# Fitting a minibinder to a fructose transporter subunit

A histidine sits on a strand of the target, with an arginine two places along and helices and glycine-rich loops making up the rest of the site. The target is PTS fructose transporter subunit IIA from a Gammaproteobacteria bacterium, and the binder is a 71-residue minibinder that meets it with two helices. Every structure and outcome here comes from computer prediction, with nothing measured in a lab.

Target sequence: MDIGTILTSQCTRAALAAPSRKRALQAASELLASNQLDGSTPISARLLFDELMSRERLGSTGLGDGVAIPHCRMPCKEIQAAFLHLAQGVDFDAIDGQSVDLLFVLVVPTDDNTAHLEILANLARVFSNPDNRATLRGAKSDAQLFEVMAGLCSSEAT

Starting binder: NNSEEEIEELIQEAKELYEERRKIMRIIKRAKKKLKENGGDDEEIKDIIRFLERIAGNYGTQIEIILLLIQ

Backbone model:
């Protein structure tokens, strides 16, 4: 599974104003609900937000270095993603105590066995590199942020 | 003060998180094997392993909290 097949520019936001973790997850949920593929079961923004928050309350998805990868399962057709660079870092209760400004939200079909794990491994590779994080933080537009992210995931996948 | 229905949902979530964590741990195991084959001196692979271990740790914390809620 390739990040470029699950992330779109419509679900990518550079320098997004969100004052809290809750608002950031709400924004991601609204982006994902608004950009559903035709012919699929619509994902309710409210239900997605509730599921993401429920999983987050079980334990933070903040991984440190300003990165979080919130994810949950939904009754959807394909794996879907939203990627947010927040204008101001927000508290995610991350293990290193740092605010989070890079959010990759992943929505996984209820019946997915393995494809999302390859995506998580690829995200780990991309975000573990501090030069990649700096490049993503330097993007000046939604389109630039999307292109940088898609490029980083594609060029380093092997 | 959870209903029986809520407890069953929590149990199902814990089972799913356990399986997800187990699968991530296998990926970590493969990455550690590759690091050893490369002589143990690949900082890029080391950083990837640390990040994957943080992901697995998040699953572990979520499972632990569910178990406390069910008690």
């Amino acid at each position: 599974m390739d990040i470029g097949t699950i992330l779109t520019s419509q679900c990518t936001r550079a320098a997004l104003a969100a004052p809290s973790r809750k608002r950031a997850l709400q924004a991601a949920s609204e982006l994902l609900a608004s950009n559903q593929l035709d012919g699929s079961t619509p994902i309710s923004a409210r239900l997605l937000f509730d599921e993401l928050m429920s999983r987050e309350r079980l334990g933070s998805t903040g991984l440190g270095d300003g990165v979080a990868i919130p994810h949950c399962r939904m009754p959807c057709k394909e794996i879907q993603a939203a990627f947010l660079h927040l204008a101001q870092g927000v508290d995610f209760d991350a293990i290193d105590g740092q605010s989070v400004d890079l959010l990759f939200v992943l929505v996984v079909p209820t019946d997915d066995n393995t494809a999302h794990l390859e995506i998580l491994a690829n995200l780990a590779r991309v975000f573990s590199n501090p030069d990649n994080r700096a490049t993503l933080r330097g993007a000046k537009s939604d389109a630039q942020l999307f292109e940088v992210m898609a490029g980083l995931c594609s060029s380093e996948a092997t | 003060n959870n209903s029986e229905e809520e407890i069953e949902e929590l149990i199902q979530e814990a089972k799913e998180l356990y399986e997800e964590r187990r699968k991530i741990m296998r990926i970590i195991k493969r990455a550690k094997k590759k690091l050893k084959e490369n002589g143990g001196d690949d900082e890029e692979i080391k950083d990837i392993i640390r990040f994957l271990e943080r992901i697995a740790g998040n699953y572990g914390t979520q499972i632990e909290i569910i178990l406390l809620l069910i008690q």

Each design makes one or more swaps in the parent, the best binder so far, and is compared with it. Swapped residues always belong to the binder.

## Design 1: Leu69 to Met

Leu69 to Met is likely to be neutral for binding, relative to the parent. Near the end of helix 2, leucine only grazes target Leu58, and methionine does the same. Exchanging nonpolar side chains at this fringe seems to matter little, and the parent stays.

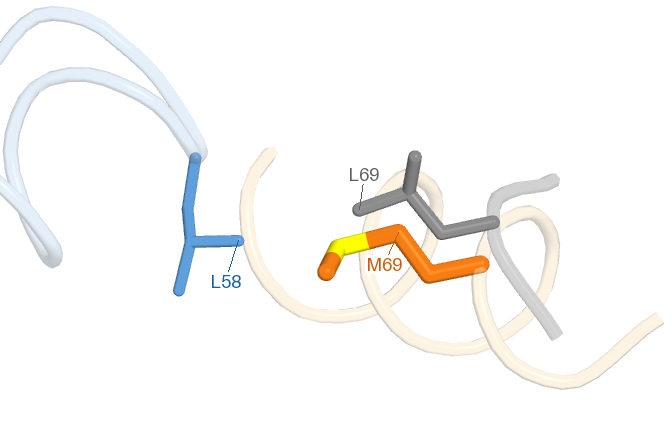
Leu69 to Met beside target Leu58, with the old side chain in gray, the new one in orange and target residues in blue. Only one of the repeated predictions is pictured each time, with dashes for its possible hydrogen bonds; the text goes by what most predictions agree on, which may be fewer bonds.

## Design 2: Leu17 to Met, Ile48 to Val, Phe51 to Asp

With Leu17 to Met, Ile48 to Val and Phe51 to Asp, the binder is predicted to bind far less readily. It has no reliable placement on the target, so only the old contacts can guide us.

Leu17, on helix 1, brushes target Arg55. On helix 2, Ile48 rests against target Arg125, while Phe51 fills a largely nonpolar patch formed by target Leu63, Val67, Ala124, Phe127 and Ser128. Burying a charge there is a plausible cost, but the swaps cannot be judged separately. None is kept.

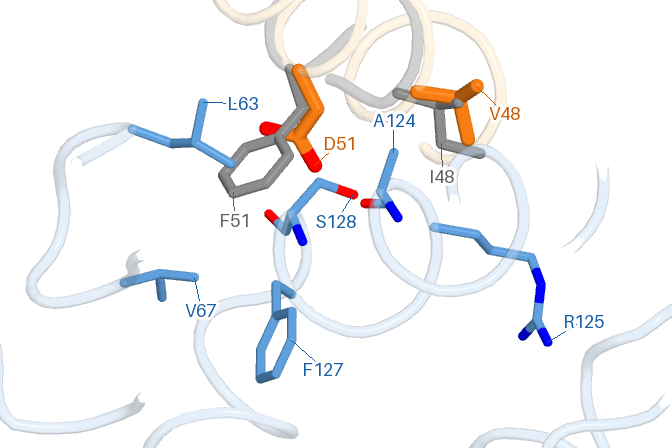
Phe51 to Asp and Ile48 to Val, laid onto the parent's pose, near target Leu63, Val67, Ala124, Arg125, Phe127 and Ser128.

## Design 3: Leu52 to Phe

What is modeled here is Leu52 to Phe, and it appears to impair binding. Leu52, on helix 2, lies against Ala121 and Ala124 of a target helix. The variant cannot be positioned with confidence. Alanines let a neighbouring helix come close, so a rigid ring may be too bulky here. Leucine stays.

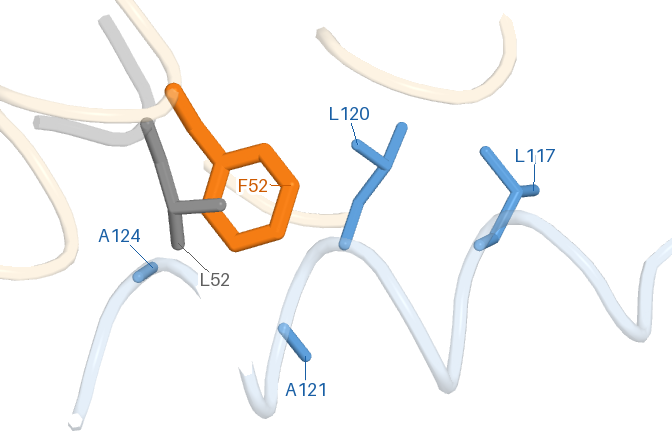
Leu52 to Phe beside target Leu117, Leu120, Ala121 and Ala124.

## Design 4: Leu17 to Phe

Consider Leu17 to Phe, which tends to leave predicted binding alone. Where leucine skims target Arg55, the ring makes fuller contact with it and reaches target Leu58. However, binder Leu52 loses touch with target Ala121, and binder Gln62 loses its hydrogen bond to the backbone of target Arg55. Gains and losses may cancel, and the parent is unchanged.

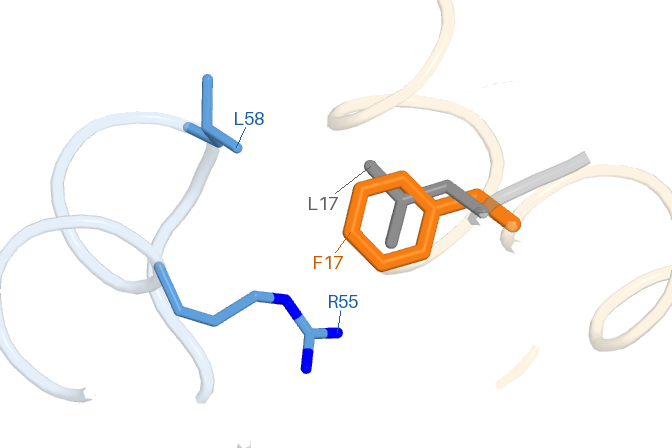
Leu17 to Phe beside target Arg55 and Leu58.

## Design 5: Phe51 to Val

By the model's reckoning, the Phe51 to Val variant is a far weaker binder than the parent. No dependable bound arrangement emerges, and this time one swap is responsible. Valine is nonpolar but short, and probably cannot span the patch between target Leu63 and Phe127. The swap is dropped.

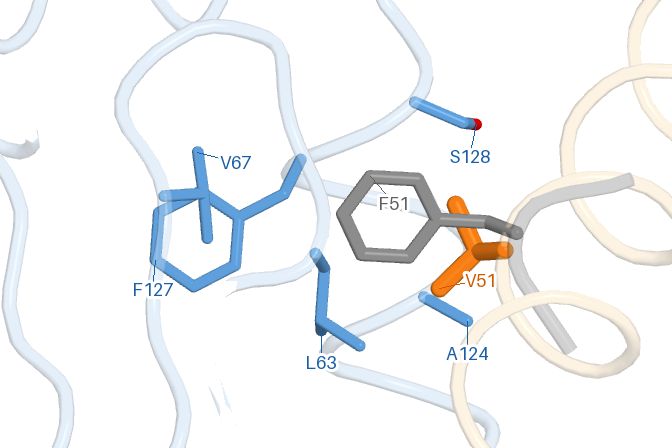
Phe51 to Val, laid onto the parent's pose, facing target Leu63, Val67, Ala124, Phe127 and Ser128.

## Design 6: Glu20 to Leu, Phe51 to Arg, Ile55 to Leu

Glu20 to Leu, Phe51 to Arg and Ile55 to Leu together may render the binder far less potent, by prediction. Its position on the target becomes uncertain.

In the parent, Glu20 on helix 1 forms a salt bridge with target Arg73 and a hydrogen bond with target His116, and leucine can make neither. Arginine brings charge to the nonpolar patch, while the swap at 55, on helix 2, reshapes a contact with target Leu63. Any of these could contribute, and all are discarded.

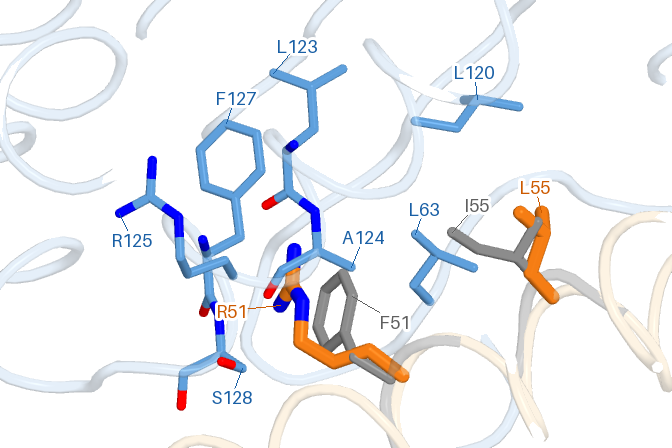
Phe51 to Arg and Ile55 to Leu, laid onto the parent's pose, near target Leu63, Leu120, Ala124 and Phe127.

## Design 7: Glu13 to Asn, Glu20 to His, Phe51 to Gln

Glu13 to Asn, Glu20 to His and Phe51 to Gln are likely, as a set, to be very detrimental to binding. The model finds no convincing complex. Glu13, on helix 1, has only glancing contact with target Arg55 and Leu58. The likelier costs are the lost negative charge beside target Arg73 and a polar amide in the nonpolar patch. The parent stands.

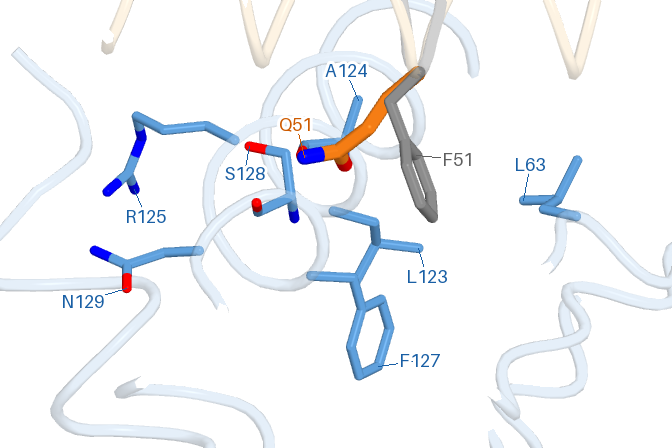
Phe51 to Gln, laid onto the parent's pose, near target Leu63, Ala124, Phe127 and Ser128.

## Design 8: Glu13 to Ala, Glu20 to Lys, Phe51 to Tyr

Given Glu13 to Ala, Glu20 to Lys and Phe51 to Tyr, the binder is expected to bind much less readily. Again its placement is unresolved. Alanine trims a peripheral side chain, lysine would face the like charge of target Arg73, and tyrosine adds a hydroxyl to the ring in the patch. We cannot tell whether tyrosine alone would be tolerated. Nothing carries forward.

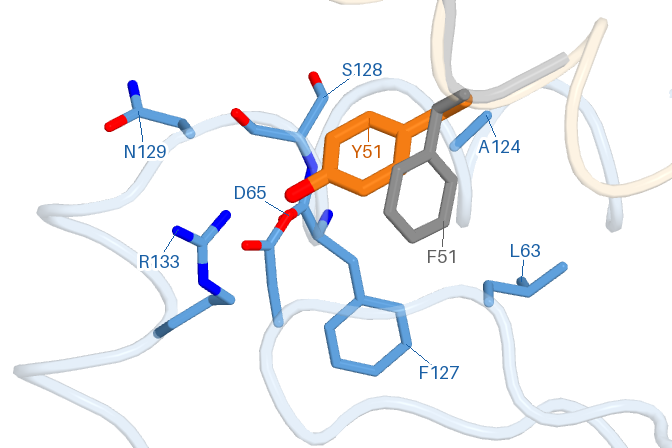
Phe51 to Tyr, laid onto the parent's pose, near target Leu63, Asp65, Ala124, Phe127 and Ser128.

## Design 9: Glu13 to Lys, Ile24 to Leu, Arg54 to Tyr

Modeled together, Glu13 to Lys, Ile24 to Leu and Arg54 to Tyr appear to impair binding severely. There is no trustworthy pose to inspect.

In the parent, Arg54 on helix 2 holds a target loop, with a salt bridge to Asp65 and a hydrogen bond to the backbone of Leu63. Tyrosine cannot replace that charge. Lys13 would also put a positive charge near target Arg55, and Leu24 alters helix 1 where it meets target Leu117. The blame cannot be divided, and the parent remains.

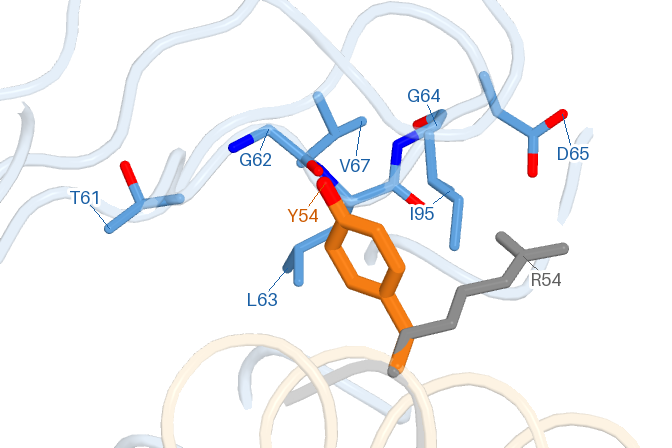
Arg54 to Tyr, laid onto the parent's pose, near target Gly62, Leu63, Gly64, Asp65 and Ile95.

## Design 10: Glu20 to Asp

Take Glu20 to Asp, which improves predicted binding greatly. Aspartate keeps the salt bridge with target Arg73 and the hydrogen bond to target His116, while its packing shifts from His116 to target Leu117. One carbon shorter, it may hold the same partners with a closer fit and less flexibility to give up. This design becomes the parent.

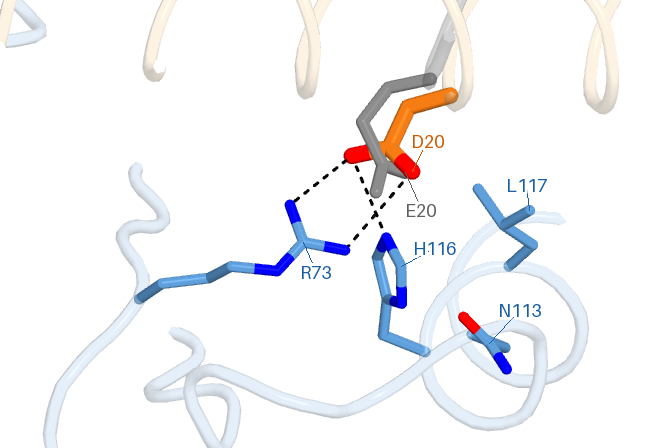
Glu20 to Asp among target Arg73, Asn113, His116 and Leu117.

## Design 11: Ile48 to Leu

The model rates the Ile48 to Leu variant a stronger binder than the parent. Isoleucine contacts target Arg125, and leucine reaches target Ala124 as well. Binder Ile27 now meets target Ala121, and binder Asp47 meets target Ser128. Branching farther from the backbone may let leucine settle better against this target helix. The new parent carries Asp20 and Leu48.

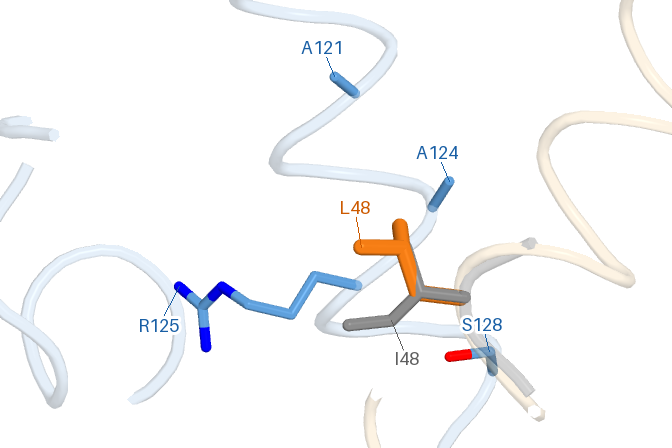
Ile48 to Leu beside target Ala121, Ala124, Arg125 and Ser128.

## Design 12: Glu13 to Asn, Leu17 to Asp, Thr61 to Val

Glu13 to Asn, Leu17 to Asp and Thr61 to Val may make the binder far less potent, the prediction suggests. Asn13 removes a like-charge pairing with target Glu51, but neither it nor Asp17 keeps a steady contact. Val61, on helix 2, presses on target Leu58, which threonine only brushes.

The wider interface shifts too. New contacts include a salt bridge from binder Glu16 to target Arg73, but those of binder Asp20, Ile27 and Asp47 with target Leu117, Ala121 and Ser128, respectively, disappear. That loosening may explain the drop, though no single swap can be blamed. The set is rejected.

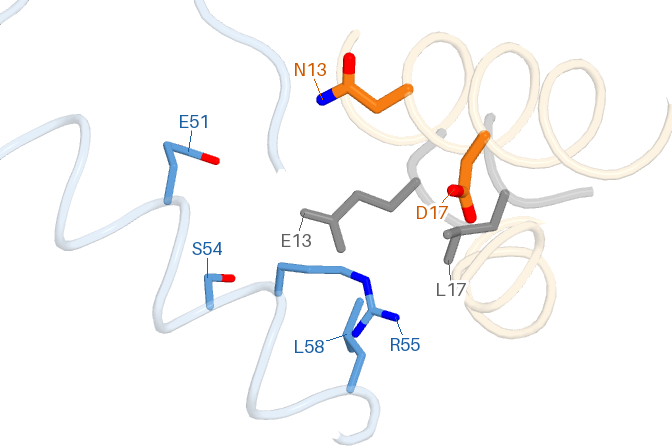
Glu13 to Asn and Leu17 to Asp near target Glu51, Ser54, Arg55 and Leu58.

## Design 13: Gln62 to Ala

Gln62 to Ala is likely to be highly detrimental to binding. Gln62, on helix 2, lies against target Leu58 and Gly59 and hydrogen-bonds to the Gly59 backbone. Alanine lacks both the reach and the amide, and the variant finds no secure placement. Glutamine seems to pin this loop, and it is retained.

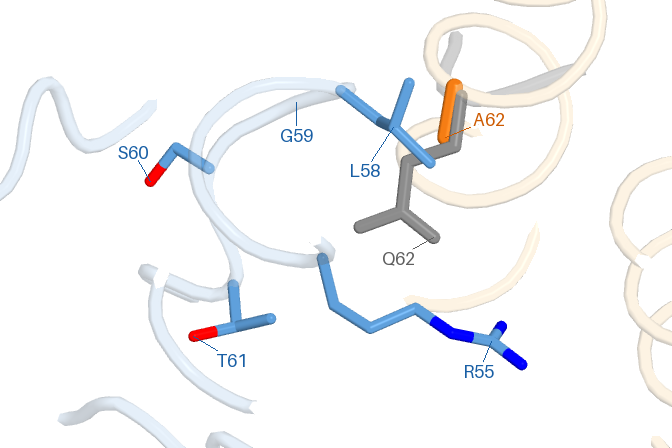
Gln62 to Ala, laid onto the parent's pose, near target Arg55, Leu58, Gly59, Ser60 and Thr61.

## Design 14: Asp20 to His

With Asp20 to His, the binder is computed to bind far less readily. Histidine touches target His116 and Leu117 and hydrogen-bonds to the backbone of target Asn113, a bond that binder Lys23 loses. Aspartate's salt bridge to target Arg73 and hydrogen bond to His116 are gone. Binder Glu16 picks up Arg73, apparently without compensating, which suggests the acid belongs at position 20. Asp20 stays.

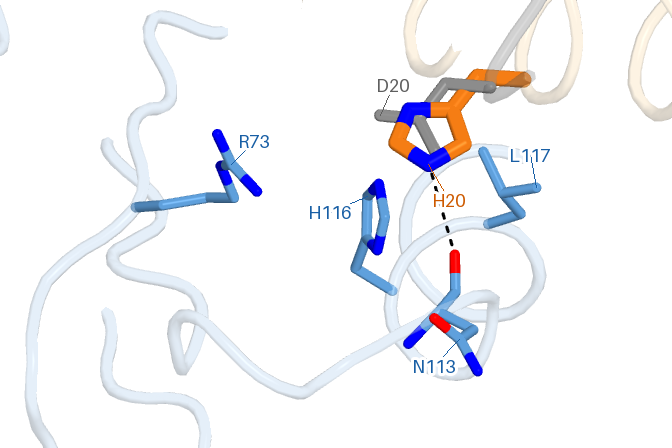
Asp20 to His among target Arg73, Asn113, His116 and Leu117.

## Design 15: Phe51 to Ser, Arg54 to Gly, Gln62 to Tyr

Here the model takes Phe51 to Ser, Arg54 to Gly and Gln62 to Tyr, which appear to impair binding greatly. The binding mode is left undetermined. Serine would leave the nonpolar patch unfilled, glycine gives up the salt bridge to target Asp65, and tyrosine displaces the amide beside target Gly59. Each is a plausible cost, and none is adopted.

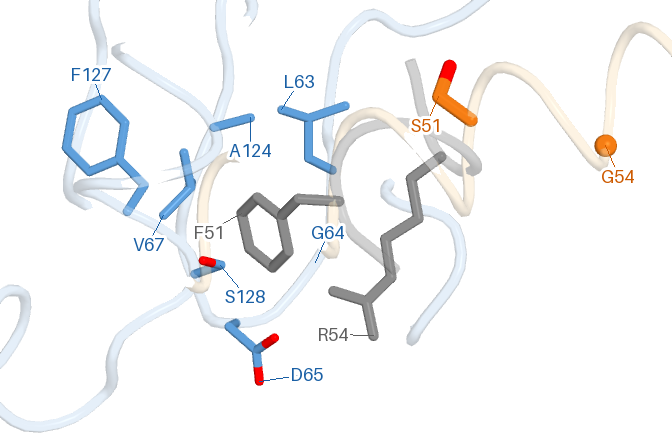
Phe51 to Ser and Arg54 to Gly, laid onto the parent's pose, near target Leu63, Asp65, Val67, Ala124 and Phe127.

## Design 16: Glu16 to Tyr

Consider Glu16 to Tyr, which leaves predicted binding about where it is. This helix 1 position trades a salt bridge with target Arg55 for ring contact with target Arg73, and binder Lys23 adds a hydrogen bond to target Asn113. Aromatic rings often sit well against arginine, and the trade seems even. The parent keeps Glu16.

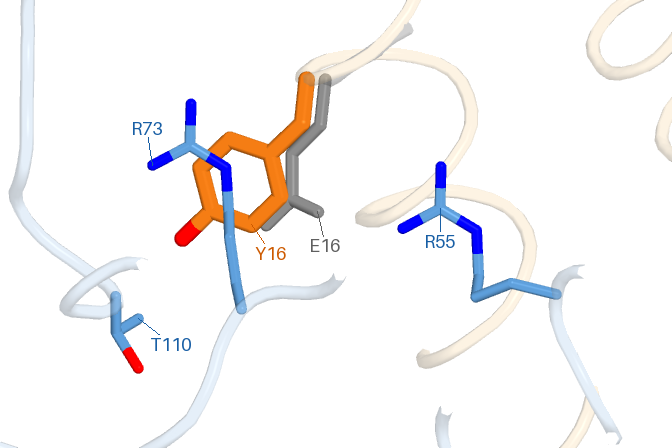
Glu16 to Tyr near target Arg55, Arg73 and Thr110.

## Design 17: Glu16 to Tyr, Phe51 to Met, Ile65 to Thr

By the model's reckoning, the variant with Glu16 to Tyr, Phe51 to Met and Ile65 to Thr is a stronger binder than the parent. Tyr16 again leans on target Arg73. Met51 no longer touches target Asp65 or Val67, but still covers target Leu63, Ala124, Phe127 and Ser128, as suits a long, flexible nonpolar chain. Thr65, on helix 2, keeps isoleucine's contact with target Leu58 and adds a hydrogen bond to its backbone.

Since Tyr16 alone is neutral, the gain probably involves Met51, Thr65 or the combination. All three enter the new parent.

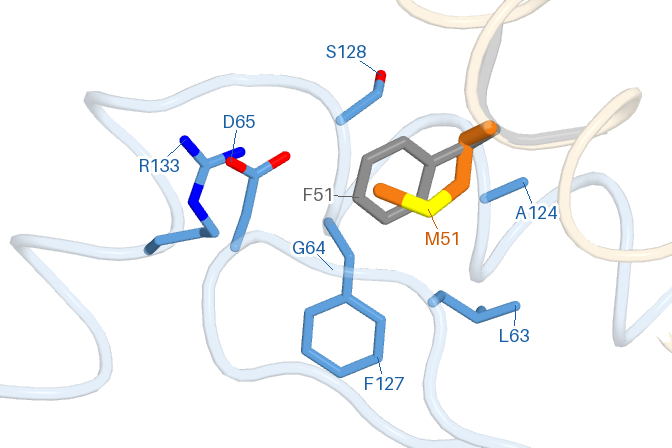
Phe51 to Met near target Leu63, Asp65, Ala124, Phe127 and Ser128.

## Design 18: Glu13 to Gln

Glu13 to Gln may leave the binder about equally potent, according to the model. In this parent, Glu13 forms a salt bridge with target Arg55 but also lies near the like charge of target Glu51. Glutamine gives up both and just skims target Arg55 and Leu58, while binder Gln62 gains contact with Arg55. Lost attraction and relieved repulsion may balance. Glu13 stays.

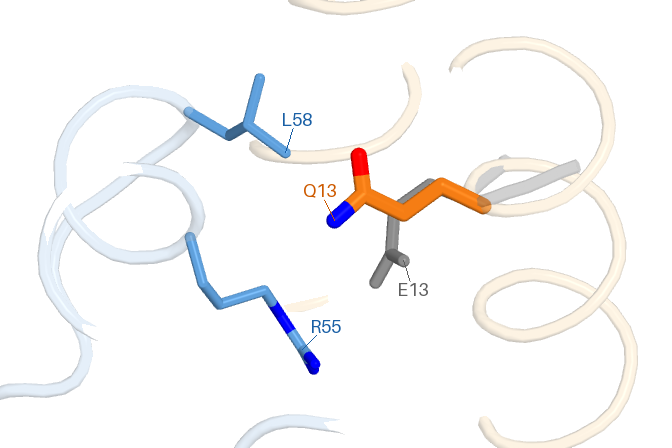
Glu13 to Gln beside target Arg55 and Leu58.

## The best design

Design 17 is the best overall, carrying Tyr16, Asp20, Leu48, Met51 and Thr65. It is predicted to bind far better than the starting binder, with a confidently modeled interface.

Final binder: NNSEEEIEELIQEAKYLYEDRRKIMRIIKRAKKKLKENGGDDEEIKDLIRMLERIAGNYGTQIETILLLIQ

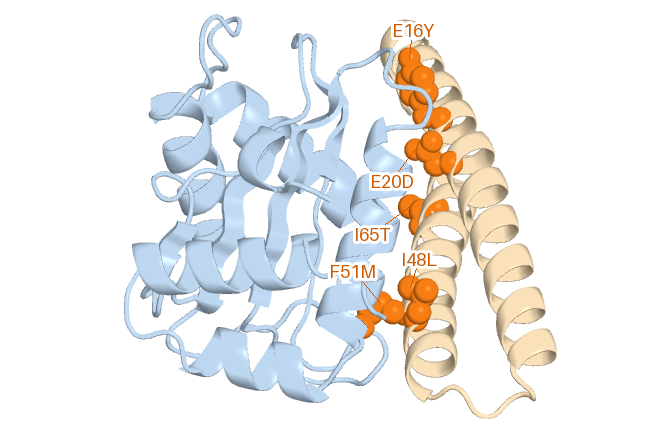
The whole final complex, with the target in pale blue, the binder in pale orange and the side chains that differ from the start as orange spheres.

## What this target wants

On binder helix 1, the predictions favor a short acid at position 20, paired with target Arg73 and His116. Aspartate is much preferred to glutamate, and histidine is a poor substitute.

On binder helix 2, they favor a large nonpolar side chain at 51, either methionine or phenylalanine, over the patch around target Leu63 and Phe127. Valine falls far short, as does every multi-swap design with a polar or charged residue there. Leucine suits 48 and 52, against the target helix bearing Ala121 and Ala124, and phenylalanine is best avoided at 52.

Along the target loop from Gly59 to Asp65, the predictions favor keeping binder Gln62 and probably Arg54, though the latter is never swapped alone. Binder Asn58 and Thr65 add hydrogen bonds to the target backbone, and binder Tyr59 bonds to target His71, the strand histidine, but their separate worth is untested.

Binder positions 13, 16, 17 and 69 each accept a single swap with little predicted effect. The modeled interface depends more on the acid at 20, a well-filled nonpolar patch and a polar grip on the loop.